# Mutating a minibinder against 5-formyltetrahydrofolate cyclo-ligase

Our target is 5-formyltetrahydrofolate cyclo-ligase from Hyphomicrobiales incertae sedis.

Target sequence: MKIALRSALPDAEAAAAATAAAAHAIQLLGDVKGKTVSLYMPIKGELDPAPLAVKLRTAGAIAALPRVTAGDEPMAFRAWLAGDPLDKGFGGIREPAASAPEVVPDIVLVPLAAFDRRGFRIGYGKGHFDRTLGPLARGQRPFLLGYAYALQEVEEVPRELHDVPLDAVVTETEIIHCNPARDGV

Starting binder: QKLTEEEMRQIAREEFREYLDARKAFYGAGDDDDDDLDEEEFEKKFEAFFPVFKKRFEAAQKNQ

The two are predicted to dock like this:
Amino acid sequence: MKIALRSALPDAEAAAAATAAAAHAIQLLGDVKGKTVSLYMPIKGELDPAPLAVKLRTAGAIAALPRVTAGDEPMAFRAWLAGDPLDKGFGGIREPAASAPEVVPDIVLVPLAAFDRRGFRIGYGKGHFDRTLGPLARGQRPFLLGYAYALQEVEEVPRELHDVPLDAVVTETEIIHCNPARDGV
Amino acid sequence: QKLTEEEMRQIAREEFREYLDARKAFYGAGDDDDDDLDEEEFEKKFEAFFPVFKKRFEAAQKNQ
């Protein structure tokens, strides 16, 4: 599984998209110095956040990665510097060491399978992000940034009762400000 | 005003090298066969990258 993800390096279109999306994300996020930004380890051809991670570090942001916790609990976010050791988590997905400092993110990059312009998304499998975003939003809500290819946009994602909408989505082609205006979501 | 193809290729090459470096930094000590490309493999992959970069660049100019 993880071999296939790493072996997809580099599709010319994936490389160009990752670079362009990173530029859009930096433009959107503005001054990130001292802010904690949670990234993700991509699976199944997800948009590669690596170029954005470098730009965020250069701008003085603190990177974090999610770590799967026991059972069905929300994921924890832990500080992570590029080059820090990663554990092999459940399913072989790389995650920060349990000893890494736990942090509260200001910004969370959210991987997704599909999204709409209102900020609703369809995720993958196990629901880790779904279980994480609800509790996170009830606390001090971070900026929730969908990070995706433009082709992952759909006209409308079916709403679920407890869905937490994204604040924006960045793709290789644009910055989408998801303005549910809290009126529809 | 307008970039020559040579200038555009120079910019694209820098972006592509930065992309590869970013992946190496982010994914770290992963024992991936693709972590360090020799010069020949780099150029092969760059030649696939450049047309995509150029198409994006030209599309941005049309929006001017």

Every structure and binding outcome here is a computed prediction, not a measurement.

## F16D

Assuming the binder acquires F16D, the predicted complex is far less stable than our baseline, the starting design. Phe16, in the binder's first helix, only grazes target Ala15, yet with aspartate the model cannot place the binder reliably. So light a contact hardly explains this; perhaps the ring supports the binder's own fold.

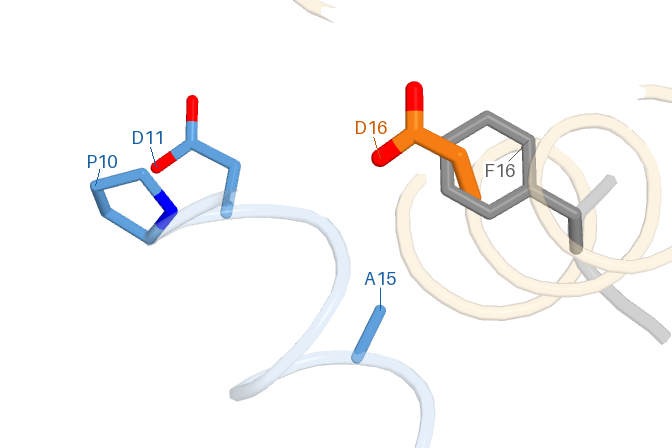
F16D near target Pro10, Asp11 and Ala15, with the old side chain gray, the new one orange and target residues blue. Dashes in these pictures mark polar contacts in a single prediction; some don't hold up in repeat predictions, and the text doesn't count them.

## F16V, A22L and D32K

The predicted verdict on F16V, A22L and D32K is greatly reduced binding. No dependable docking remains. Binder Ala22 normally nestles against target Ala50 and Val54, where leucine may be too bulky. But the Phe16 ring is also gone, and loop residue 32, which had no lasting target contact, reverses charge, so we cannot assign blame.

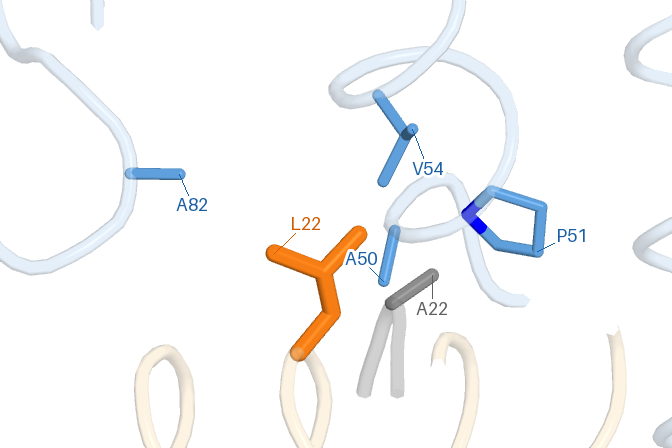
A22L beside target Ala50, Pro51, Val54 and Ala82.

## R23N

From what the model says, R23N likely diminishes binding. Arg23, on the binder's first helix, forms a salt bridge with target Asp48. Asparagine keeps a hydrogen bond there, but a neutral amide seems a poor substitute for a positive charge.

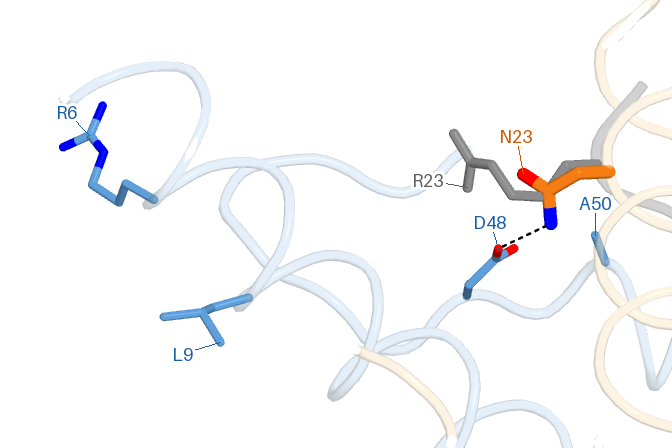
R23N with target Arg6, Leu9, Asp48 and Ala50.

## A25E, Y27H and D32A

With A25E, Y27H and D32A, we expect a complex about as stable as before. On the binder's first helix, Ala25 only brushes target Ala82 and Gly83, whereas glutamate rests on Ala82 and forms a salt bridge with Arg57.

Binder Tyr27 lies against target Met41, Pro42, Asp48 and Ala50, and hydrogen-bonds to Asp48. Histidine keeps that bond and adds a backbone hydrogen bond with target Arg94, but loses Met41 and Ala50. Binder position 32 stays uninvolved. Gains and losses may cancel, and we keep the baseline.

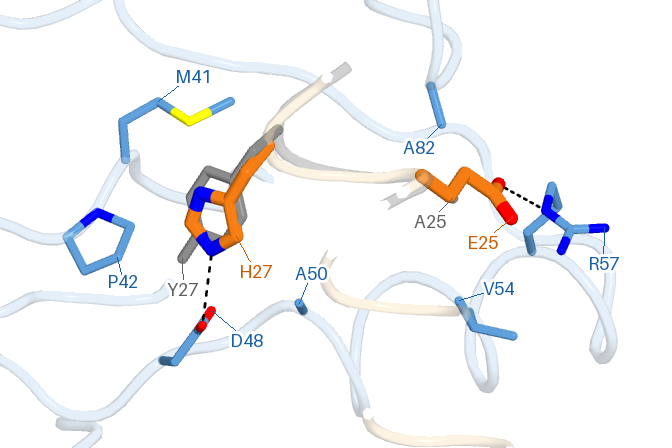
Y27H and A25E among target Met41, Pro42, Asp48, Ala50, Val54, Arg57 and Ala82.

## R23H

For R23H, the computed verdict is reduced binding. Histidine gives up the salt bridge to target Asp48 and leans on Leu9 and Pro10. Binder Tyr19 picks up Pro10 and a hydrogen bond to Asp48, apparently without making up the loss. As with asparagine, the missing charge pair is a plausible cause.

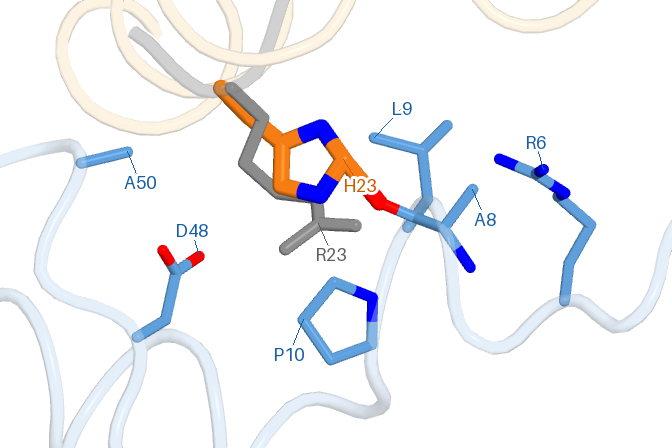
R23H amid target Arg6, Ala8, Leu9, Pro10, Asp48 and Ala50.

## Y19F, Y27H and D34P

The model suggests that Y19F, Y27H and D34P together weaken binding. Binder Phe19 keeps the tyrosine's contacts with target Ala15, Ala18 and Pro51, and loop position 34 engages nothing before or after. Binder His27 again bonds with target Asp48 and Arg94 while losing Met41 and Ala50. That thinner packing may matter more without Glu25, though neither of the other mutations is ruled out.

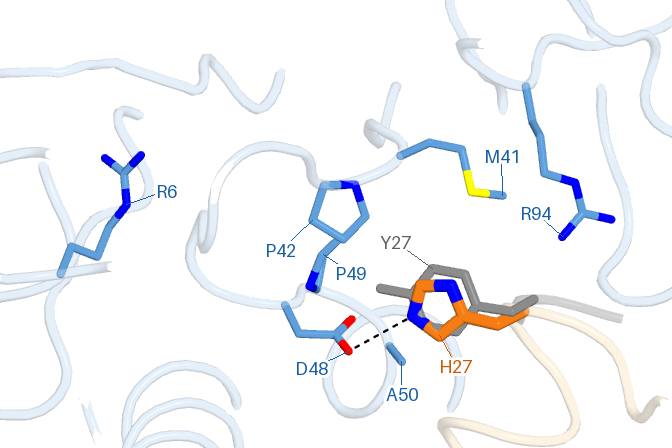
Y27H with target Arg6, Met41, Pro42, Asp48, Pro49, Ala50 and Arg94.

## Y27D, K45P and F49L

Should the binder take on Y27D, K45P and F49L, the modelled complex becomes far less stable. It has no trustworthy arrangement, and we have several suspects. Aspartate replaces the well-packed Tyr27. In the binder's second helix, proline could disrupt the backbone at position 45, which has no steady target partner, and leucine removes the Phe49 ring from target Ala15 and Ala16.

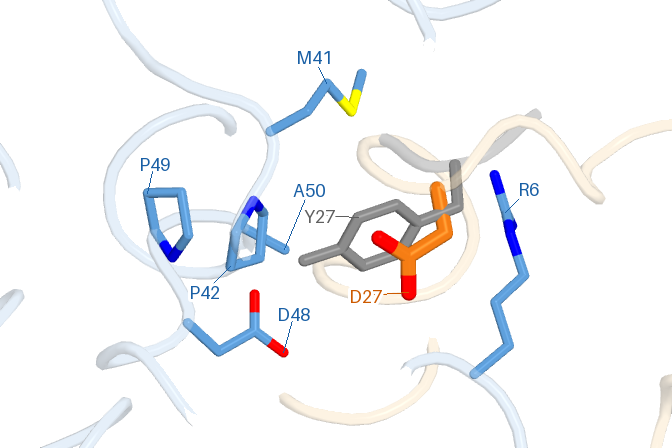
Y27D, with the variant laid onto the earlier design's pose, near target Arg6, Met41, Pro42, Asp48, Pro49 and Ala50.

## Y27D

On Y27D alone, the predicted verdict is sharply reduced binding. This mutation is enough to leave the docking uncertain. Aspartate removes the ring from target Met41, Pro42 and Ala50, and presumably sets a negative charge against Asp48, where tyrosine offered a hydrogen bond.

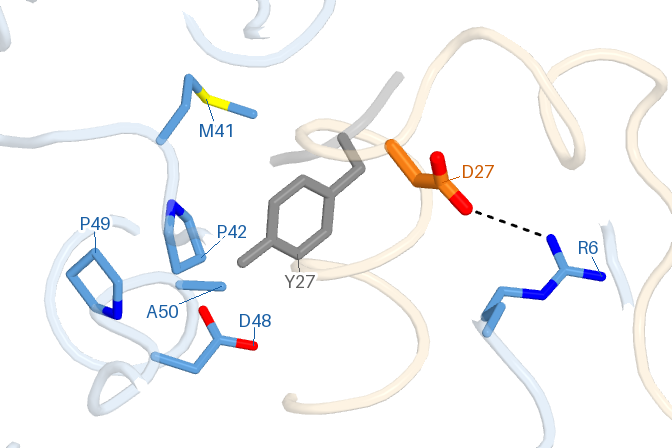
Y27D facing target Arg6, Met41, Pro42, Asp48, Pro49 and Ala50.

## A25H

According to the model, A25H likely has little effect on binding. Histidine sits more fully against target Ala82 than alanine does, but makes no salt bridge to Arg57. The position seems to have room for a larger side chain without rewarding size alone. The baseline stays.

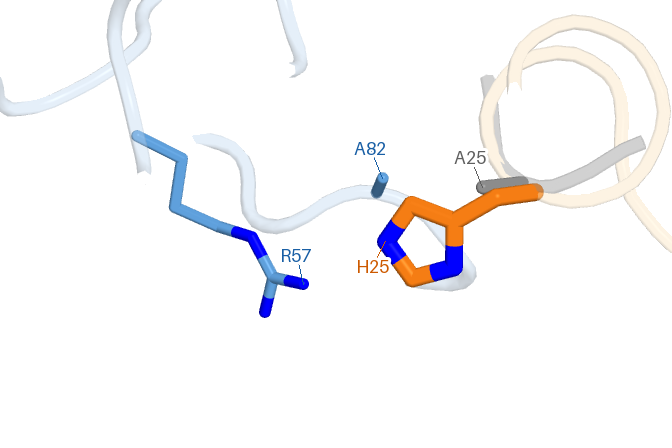
A25H beside target Arg57 and Ala82.

## Y27M

If the binder carries Y27M, we expect a much less stable complex. The model finds no convincing placement. Methionine is hydrophobic and uncharged, so repulsion from target Asp48 cannot be the whole story at this position. The site appears to want a flat ring, a hydrogen-bond donor, or both.

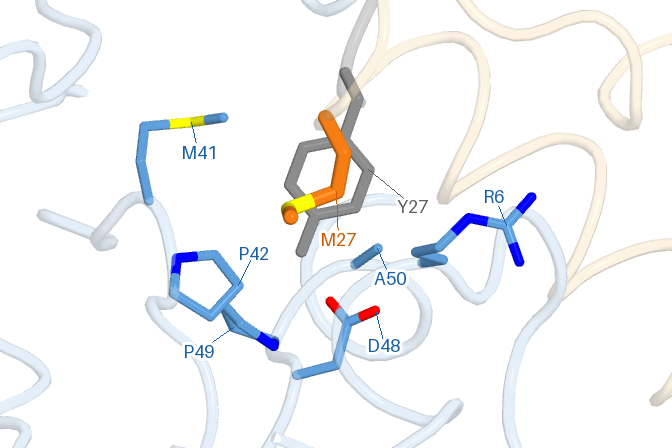
Y27M near target Arg6, Met41, Pro42, Asp48, Pro49 and Ala50.

## A25E, F49H and R56L

The computed verdict on A25E, F49H and R56L is improved binding. Binder Glu25 again pairs with target Arg57, and lies against Val54 and Ala82. On the binder's second helix, His49 meets target Asp11 and Ala12, where phenylalanine met Ala15 and Ala16. Binder Arg56 only skimmed target Ala16; leucine settles against it and Glu172, and binder Phe53 now reaches Ala16 too.

Nonpolar side chains plausibly suit this alanine-rich target helix, but we cannot credit any one mutation. All three go forward as our new baseline.

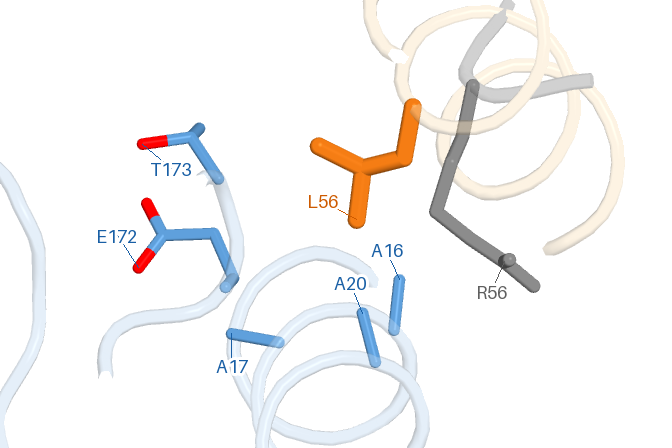
R56L with target Ala16, Ala17, Ala20, Glu172 and Thr173.

## Y27F, V52L and L56V

As the model sees it, Y27F, V52L and L56V likely diminish binding severely. No reliable complex emerges. Phenylalanine lacks the hydroxyl that binder Tyr27 can offer target Asp48. Leucine enlarges binder Val52, which lay against target Ala12, Glu13 and Ala16, while valine shortens binder Leu56. The lost hydroxyl fits our other results at position 27, but this variant does not isolate it.

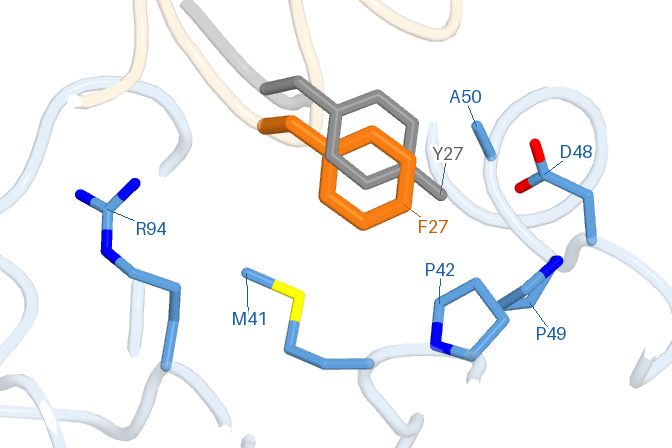
Y27F among target Met41, Pro42, Asp48, Pro49, Ala50 and Arg94.

## L56A

Give the binder L56A, and the predicted complex is less stable. Alanine loses leucine's hold on target Ala16 and Glu172, and a new hydrogen bond from binder Tyr19 to target Asp48 does not make up for it. We infer that leucine's nonpolar reach contributes here.

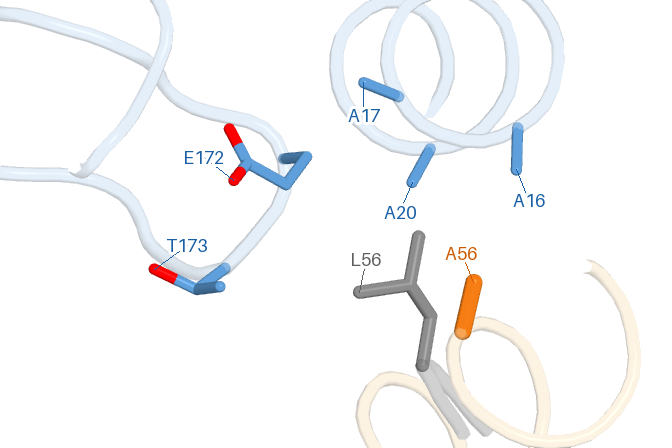
L56A opposite target Ala16, Ala17, Ala20, Glu172 and Thr173.

## V52F

For V52F, the model's verdict is improved binding. On the binder's second helix, phenylalanine keeps valine's contacts with target Ala12 and Glu13 but gives up Ala16. The contacts alone do not explain the gain; perhaps the broad ring covers that surface better. Phe52 joins the baseline.

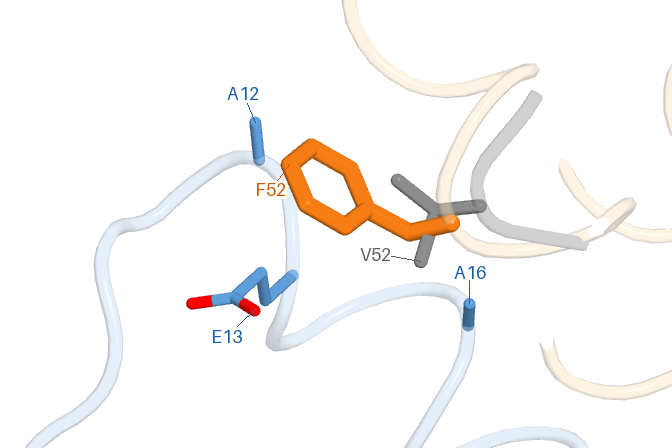
V52F against target Ala12, Glu13 and Ala16.

## A22M

Going by the model, A22M likely diminishes binding. Methionine keeps target Val54 but trades Ala50 for Pro51, and the effects spread. Binder Tyr19 loses target Ala18, binder Phe26 loses Pro49, and binder Phe53 loses Ala16. New hydrogen bonds, from binder Tyr19 to target Asp48 and binder His49 to the backbone of target Ala12, do not compensate, nor does His49 touching Ala15. Extra bulk probably shifts the binder, as leucine may have done earlier.

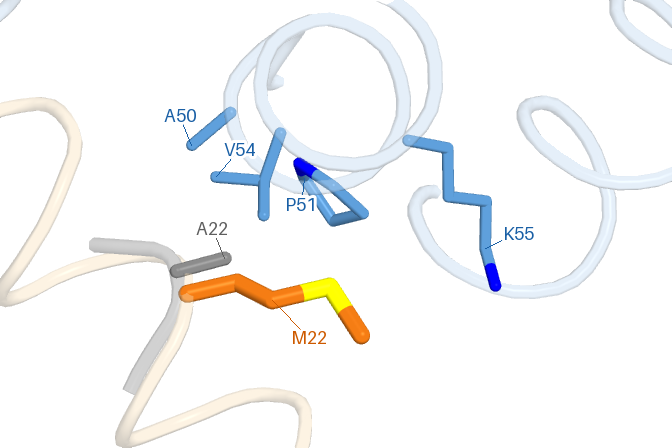
A22M beside target Ala50, Pro51, Val54 and Lys55.

## The resulting design

Our best design carries A25E, F49H, V52F and R56L. It is predicted to bind far better than the start, with a confidently modelled interface.

Final binder: QKLTEEEMRQIAREEFREYLDARKEFYGAGDDDDDDLDEEEFEKKFEAHFPFFKKLFEAAQKNQ

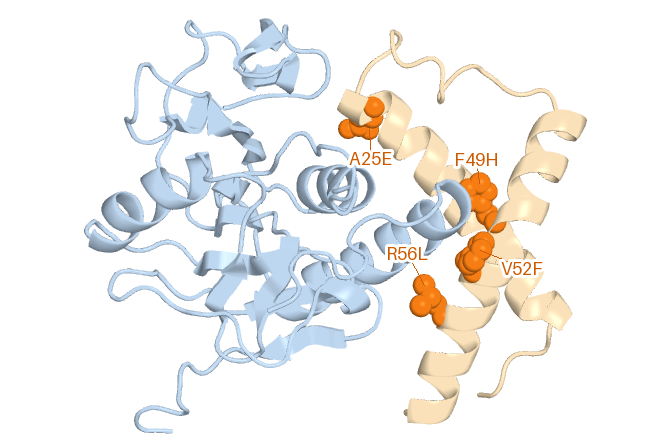
The final complex, with the target pale blue, the binder pale orange and side chains that differ from the start as orange spheres.

## What this target wants

On the binder's first helix, the predictions favor Tyr27 and Arg23, both engaging target Asp48, with a small alanine at 22 against target Ala50 and Val54. They favor keeping Phe16, despite its light contact. Binder Tyr19 rests on target Ala15, Ala18 and Pro51, and binder Phe26 fills a largely hydrophobic patch including target Leu39, Met41 and Trp80, though neither is tested alone. Binder position 25 is tolerant, and glutamate there can pair with target Arg57.

On the second helix, the predictions favor substantial nonpolar side chains facing the target's alanine-rich helix: Phe52 and Leu56, alongside the unchanged Phe53. Binder His49 comes along with no benefit shown on its own.

They argue against aspartate at binder position 16, bulk at 22, losing the positive charge at 23, losing the hydrogen-bonding ring at 27, and trimming 56 to alanine.